The binder covered a surface of the Mor transcription activator domain-containing protein from Gammaproteobacteria that was built mostly from helices, with loops and a short stretch of strand alongside. Small hydrophobic side chains and tyrosines lay there among lysines and acidic residues.

Target sequence: MAHQYDTQLLPESIRELIDVVGLQAALAIVEERGGVRLFVPKIYKPDHWLCKLIGTDPAAKLIAYYGGEEIEISRCAAALNAVKEHQIANSDASNSELARQYGYTERGIRKLRRRVEERDGINTSQIGLFD

The starting design was an 80-residue minibinder: MNEDLVRLARLRGRGEISKEELERELRRLVERGEIDPDRAKRELRSHLKYIKGRVPDEEWDAYLMIYPIISQIAEERERQ

Folding the sequences together gives this model.
């Protein structure tokens, strides 16, 4: 079974979306619109549902790149979340910084790192304890 | 593509100017008539897809950052 956090296994349209808006914003879009086509407006308005979903900056980038287009949103939330977890677990940032950045608790980050390490088979003797 | 846009995207991509400095320079160039914001919007949209993967990621991100700034400037001018 292929690694579920391998971005090459994600549809190309989703990989491109991540490049444009970032992983967290892409995940939010996939969770909201997975399995449907998303029409991207040409005109940015701050009260648009996209701004509320992914934030004003990612929404502006989405409109810049995709404005006036329909994009296919694959149902791949689980795969995309696995990519997110892998990136978090392999980050050099502190648990406190990651918790703040991603909206977790520090305890949540420690559990996530342990879960990813078990899944990936990472040699824990090299890394030690993450706090 | 407007040469000032290319220059600013490269400066921003190298971290030589901040987002705030980028916005200030873009507004200044529009005020001086060196950038037409409506034309710039069209050029940026067509350019973004062609250069993806052909320039450093930071420079590509800078082009994406320029678009909403130029769009805001264009909207402000239409209300005047």
């Amino acid at each position: 079974m292929a690694h579920q956090y391998d971005t090459q296994l994600l549809p190309e349209s989703i990989r491109e979306l991540i490049d444009v808006v970032g992983l967290q914003a892409a995940l939010a879009i996939v969770e909201e619109r997975g399995g449907v086509r998303l029409f991207v407006p040409k005109i940015y308005k701050p009260d648009h549902w996209l701004c509320k979903l992914i934030g004003t900056d990612p929404a502006a980038k989405l409109i810049a790149y995709y404005g006036g287009e329909e994009i296919e949103i694959s149902r791949c939330a689980a795969a995309l979340n696995a990519v997110k977890e892998h990136q978090i677990a392999n980050s050099d940032a502190s648990n406190s910084e990651l918790a703040r950045q991603y909206g977790y608790t520090e305890r949540g980050i420690r559990k996530l790192r342990r879960r990813v390490e078990e899944r990936d088979g990472i040699n824990t003797s090299q890394i030690g304890l993450f706090d | 593509m407007n040469e000032d846009l290319v220059r600013l995207a490269r400066l921003r991509g190298r971290g030589e100017i901040s987002k705030e400095e980028l916005e200030r320079e873009l507004r200044r160039l529009v005020e001086r008539g060196e950038i037409d914001p409506d034309r710039a919007k069209r050029e940026l949209r067509s350019h973004l897809k062609y250069i993806k993967g052909r320039v450093p990621d930071e420079e590509w991100d800078a082009y994406l950052m320029i678009y909403p700034i130029i769009s805001q400037i264009a909207e402000e001018r239409e209300r005047q």

All structures and changes in binding described here were predicted, not measured.

Step 1 made three substitutions in the binder, Lys49→Phe, Lys52→Arg and Leu64→Tyr, and computed binding went down. Neither the start nor the variant could be placed reliably on the target, so no contacts explained the result.

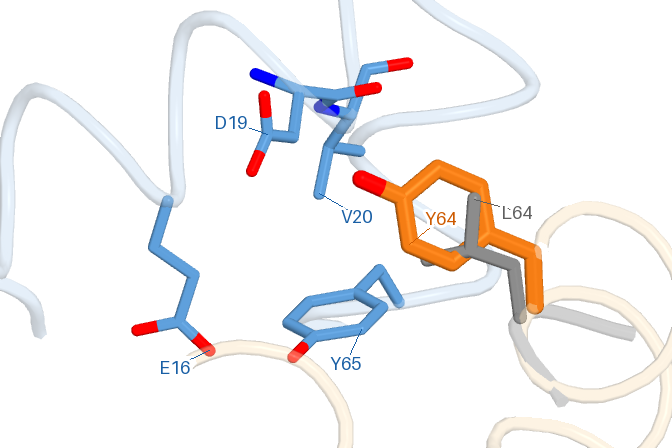
Leu64→Tyr near target Glu16, Asp19, Val20 and Tyr65, with the old side chain gray, the new one orange and target residues blue. In every panel, a dashed line is a polar contact in that particular model; the description keeps to bonds found in a majority of the models.

Step 2 tried Arg45→Leu, Lys49→Asn and Trp60→Leu on the starting design, and the calculation disfavored them. They removed two positive charges from the binder's third helix and a large ring from its fourth. How the binder sat on the target remained uncertain.

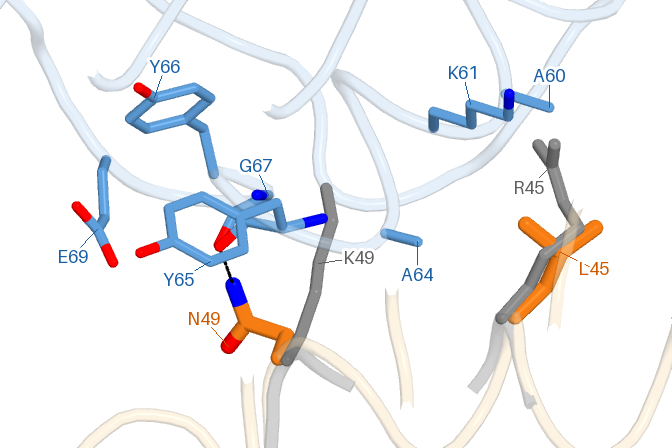
Arg45→Leu and Lys49→Asn with target Ala64, Tyr65, Gly67 and Glu69.

With Arg45→Glu and Leu64→Met in step 3, the modelled interaction got weaker. The pair reversed a charge and made a hydrophobic side chain more flexible, again without a dependable structure to interpret. The start remained the running best.

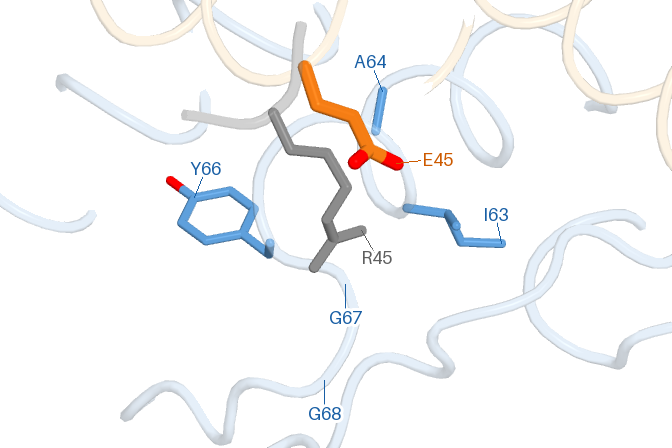
Arg45→Glu beside target Ile63, Ala64 and Gly67.

Step 4 made the single substitution Trp60→Phe, and the modelled interface improved. The binder now took up a defined position, with Phe60 on its fourth helix resting against target Val20 and Tyr65. The smaller ring may have fitted this hydrophobic patch more easily than tryptophan's bulky indole. This design became the running best.

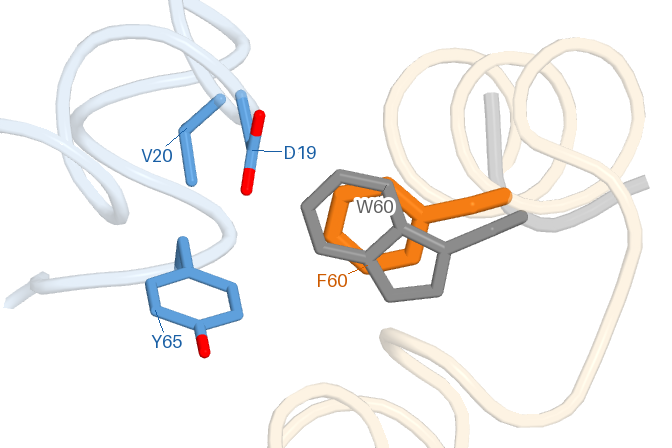
Trp60→Phe with target Asp19, Val20 and Tyr65.

Step 5 combined Arg45→Leu with Leu64→Pro, and computed binding went down sharply. In the running best, binder Arg45 hydrogen-bonded to the backbone of target Gly67, while binder Leu64 lay against target Val20, Lys61 and Tyr65. The variant had no reliable placement. A leucine side chain cannot donate that hydrogen bond, and proline tends to break helices, so either could have been responsible.

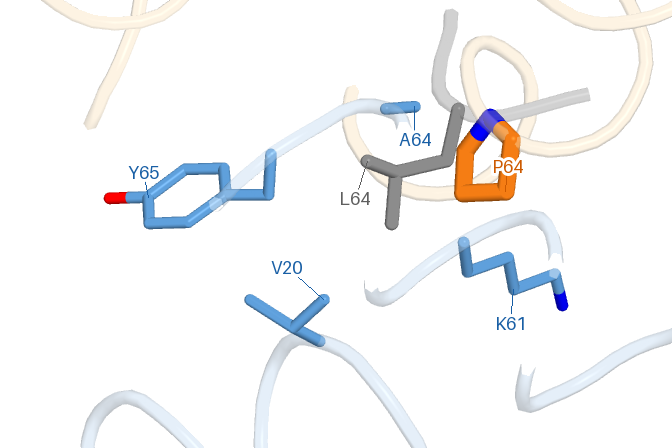
Leu64→Pro among target Val20, Lys61, Ala64 and Tyr65.

Lys49→Asp, Phe60→Tyr and Glu75→Lys, tried in step 6, were strongly disfavored by the calculation. Binder Lys49 had lain along target Tyr65, hydrogen-bonded to its backbone and formed a salt bridge with target Glu69, which would probably repel an aspartate. Tyrosine added a polar hydroxyl to the ring at binder position 60, while binder Glu75 had only grazed target Ile43. The variant's position was uncertain, and the three effects could not be separated.

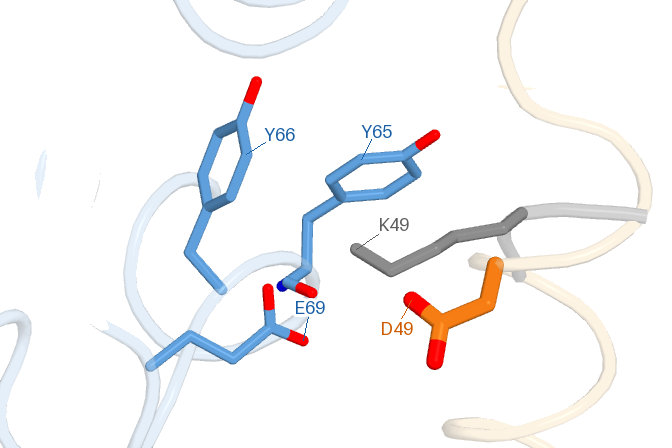
Lys49→Asp with target Tyr65, Tyr66 and Glu69.

In step 7, Lys41→Leu, Arg45→Glu and Lys49→Asp made the modelled interaction much weaker. Binder Lys41 had made no consistent contact, but the other two had reached the target's backbone and its Glu69. Carboxylates are poor partners for carbonyl oxygens and for other acids, which may be why the complex was no longer well defined.

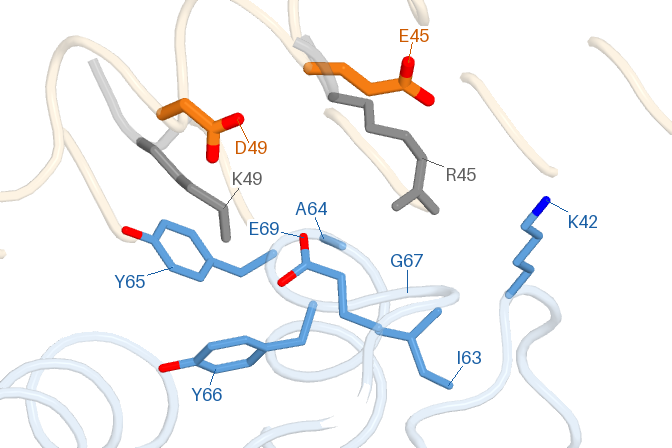
Arg45→Glu and Lys49→Asp near target Tyr65, Gly67 and Glu69.

Step 8 introduced Arg45→Tyr, Lys52→Trp and Asp61→Pro, and the modelled interface deteriorated greatly. Lys52, in a binder loop, had touched target Glu16, Asp19 and Tyr65 and formed a salt bridge with Asp19. Binder Asp61 had paired with target Lys61. Removing both charge pairs along with the arginine, and putting proline in a helix, plausibly cost the binder its settled position.

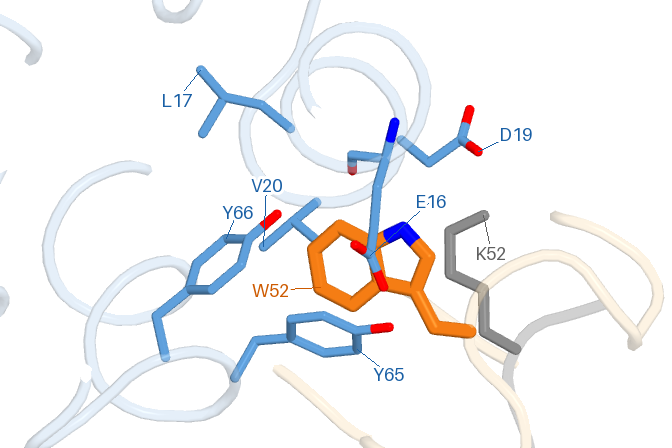
Lys52→Trp with target Glu16, Asp19, Val20 and Tyr65.

Step 9 tested Arg45→Lys alone, and computed binding went down. The lysine kept the contacts with target Gly67 and added hydrogen bonds to the backbone of target Ile63 and Ala64, but binder Lys49 lost its hydrogen bond to the backbone of target Tyr65. These contacts did not clearly explain the decline, though positive charge alone evidently did not replace arginine.

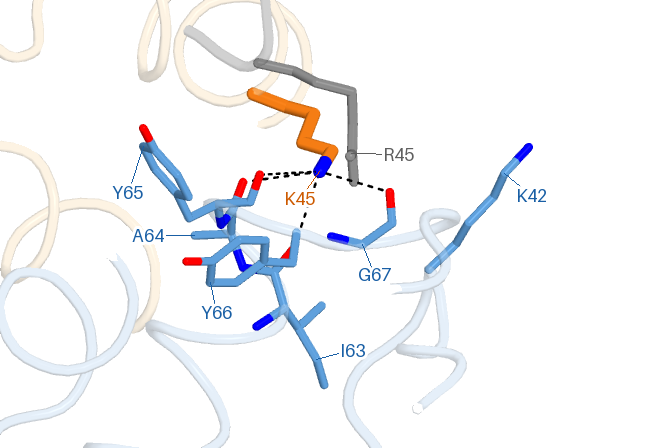
Arg45→Lys beside target Ile63, Ala64, Tyr65 and Gly67.

After Leu48→Lys and Leu64→Arg in step 10, the modelled interaction got far weaker. Binder Leu48 had covered target Ala64 and Tyr65, next to the patch occupied by binder Leu64. Both substitutions put charge where leucines had made nonpolar contact, and the cost of shielding charges from water may explain why no dependable complex emerged.

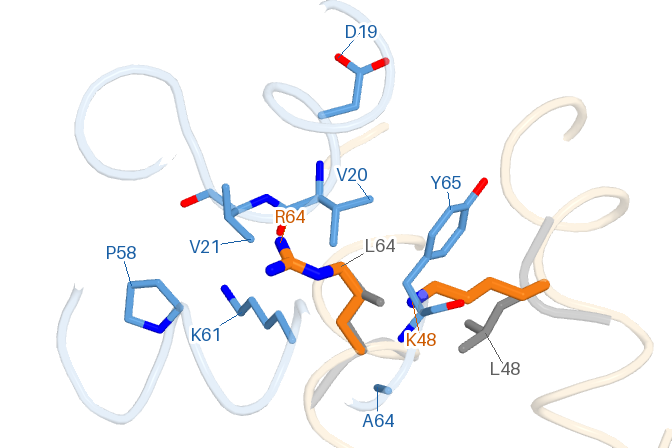
Leu64→Arg and Leu48→Lys with target Val20, Lys61, Ala64 and Tyr65.

Step 11 brought Gly13→Ala, Ser71→Ala and Glu75→Tyr, which the calculation favored. Binder Ala71 met target Tyr44, where serine had made no lasting contact, and binder Tyr75 lay against target Tyr44 and Pro46. The rings of this target loop probably suited the less polar partners. Binder position 13 stayed out of contact.

Elsewhere, binder Pro68 gained contact with target Lys61, and binder Gln72 a hydrogen bond to target Tyr44. Binder Leu48 and Asp61 lost their contacts with target Tyr65 and Lys61, respectively, and binder Lys52 left target Glu16. No substitution could be credited alone, and all three entered the running best.

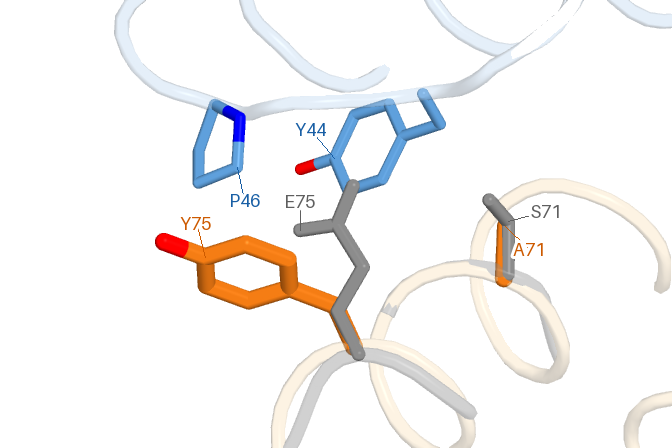
Glu75→Tyr and Ser71→Ala with target Tyr44 and Pro46.

Step 12 paired Met65→Gln with Gln72→Glu, and computed binding went up. Binder residue 65 only brushed target Lys61 before and after, and Glu72 kept the hydrogen bond to target Tyr44, while binder Tyr75 gained contact with target Lys45. A carboxylate may have accepted that hydrogen bond better, or glutamine may have suited a site at the rim. Both were carried forward.

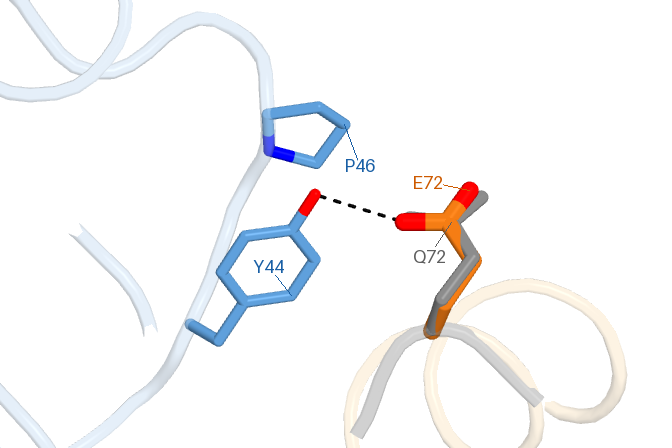
Gln72→Glu near target Tyr44 and Pro46.

With Arg45→Lys, Pro68→Ala and Glu72→Gln in step 13, the modelled interface deteriorated severely. In the running best, binder Arg45 now hydrogen-bonded to the backbone of target Ile63, Ala64 and Gly67. Binder Pro68 sat against target Ala60 and Lys61, and binder Glu72 bonded to target Tyr44. With all three altered, the binder could not be positioned with confidence.

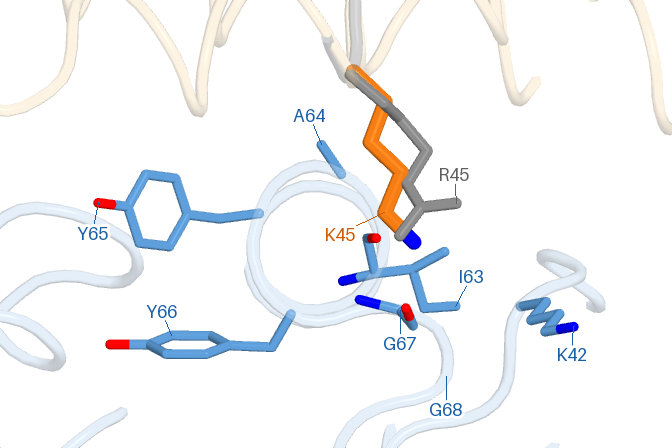
Arg45→Lys with target Lys42, Ile63, Ala64 and Gly67.

Glu72→Arg and Tyr75→Glu made the modelled interaction weaker in step 14. Binder Arg72 lost the hydrogen bond to target Tyr44 and found no regular partner. Binder Glu75 formed a salt bridge with target Lys45, but gave up the tyrosine's contact across target Tyr44, Lys45 and Pro46. The new charge pair apparently did not repay those losses.

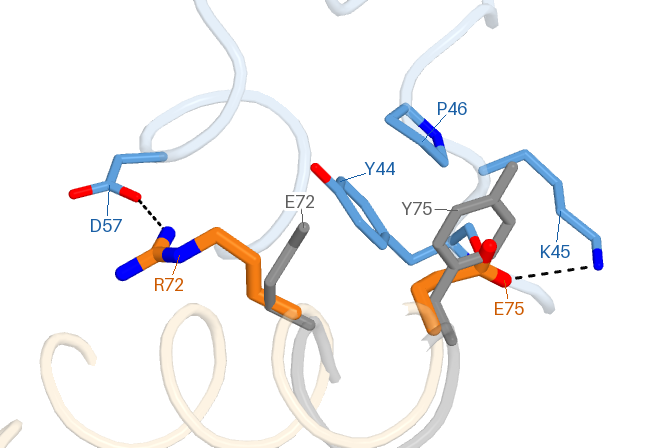
Tyr75→Glu and Glu72→Arg with target Tyr44, Lys45, Pro46 and Asp57.

Step 15 made only Leu64→Lys, and computed binding went down steeply. The leucine had nestled against target Val20 and Lys61, whereas the variant had no trustworthy placement. A positive charge between a hydrophobic side chain and another lysine was probably costly, in keeping with the arginine tried here in step 10.

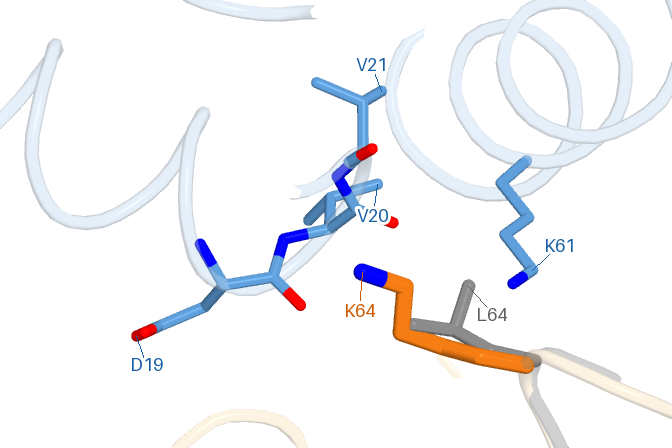
Leu64→Lys among target Asp19, Val20, Val21 and Lys61.

Arg45→Lys and Pro68→Ala, the pair in step 16, were heavily disfavored by the calculation. As in step 13, the binder lost its defined position, so keeping its Glu72 was no rescue. Disturbing both the arginine's hydrogen bonds and the proline's fit against target Ala60 and Lys61 was the likely cause.

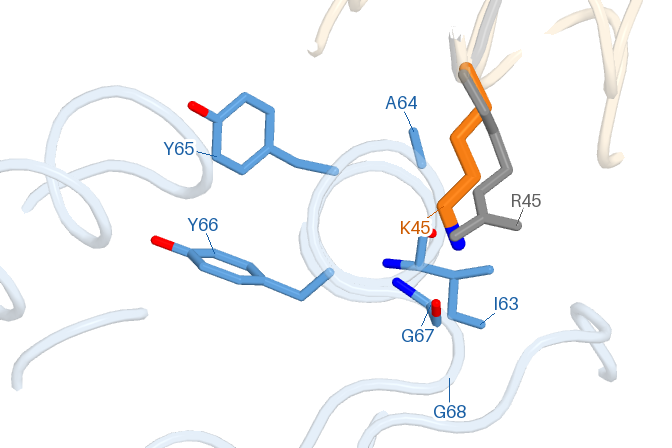
Arg45→Lys near target Ile63, Ala64, Gly67 and Gly68.

Step 17 joined Lys41→Leu to Arg45→Lys, and the modelled interaction got much weaker. Binder position 41 had no stable contact either way. Lys45 bonded only to the backbone of target Gly67, losing Ile63 and Ala64, and binder Tyr67 came away from target Ala60. Arginine's broad, flat guanidinium group may have bridged this backbone while leaving neighbouring contacts intact, which lysine did neither here nor in step 9.

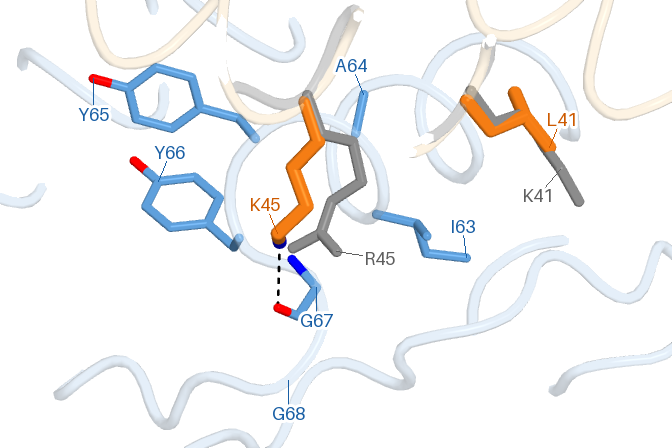
Arg45→Lys and Lys41→Leu with target Ile63, Ala64 and Gly67.

In step 18, Arg12→Tyr, Pro68→Ala and Glu72→Gln were made together, and the modelled interface deteriorated. Binder position 12 remained out of contact, Ala68 only skimmed the patch that proline had rested on, and Gln72 kept the hydrogen bond to target Tyr44 while also lying against it. Binder Gln65 gained hydrogen bonds to target Asp57 and Lys61, but binder Leu48, Lys52 and Tyr67 lost close packing with target Ala64, Asp19 and Ala60, respectively. The looser fit may have outweighed the new bonds.

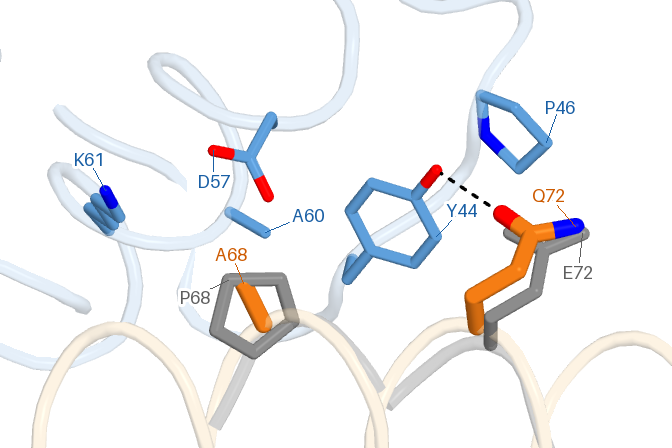
Pro68→Ala and Glu72→Gln with target Tyr44, Asp57, Ala60 and Lys61.

The best design overall came from step 12 and carried Gly13→Ala, Trp60→Phe, Met65→Gln, Ser71→Ala, Gln72→Glu and Glu75→Tyr. Its computed binding was far above that of the start, and its interface was predicted with confidence.

Final sequence: MNEDLVRLARLRARGEISKEELERELRRLVERGEIDPDRAKRELRSHLKYIKGRVPDEEFDAYLQIYPIIAEIAYERERQ

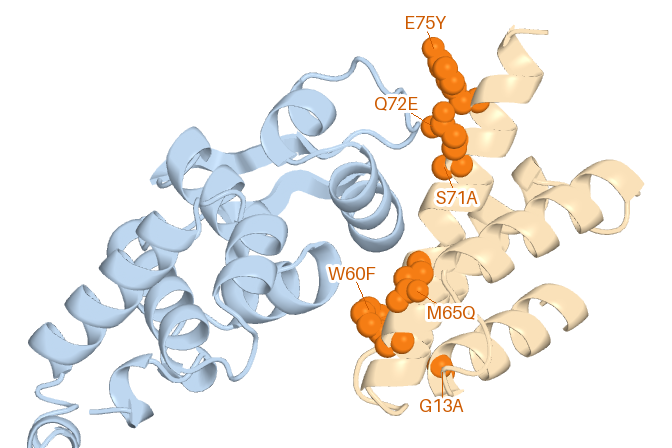
The whole final complex, with the target pale blue, the binder pale orange and side chains that differ from the start as orange spheres.

On this target, the predictions favored a binder with a hydrophobic centre: phenylalanine rather than tryptophan at position 60 against target Tyr65, and leucine at 64 against target Val20 and Lys61. Binder Leu48, Tyr67 and Pro68 extended that contact over target Ala60, Lys61, Ile63 and Ala64. Around the centre, the favored designs kept arginine at 45 for the backbone of target Ile63, Ala64 and Gly67, and lysines at 49 and 52 for target Glu69 and Asp19. At the target loop from Tyr44 to Pro46, the predictions favored a combination of a small nonpolar residue at binder position 71, a hydrogen-bonding glutamate at 72 and an aromatic ring at 75.

The clearest things to avoid were lysine at binder position 64 and lysine in place of Arg45, each disfavored by the calculation on its own. Acids at 45 or 49, charge at 48, proline at 61 or 64, and the loss of Pro68 or Tyr75 were also disfavored, though they were only tested alongside other substitutions.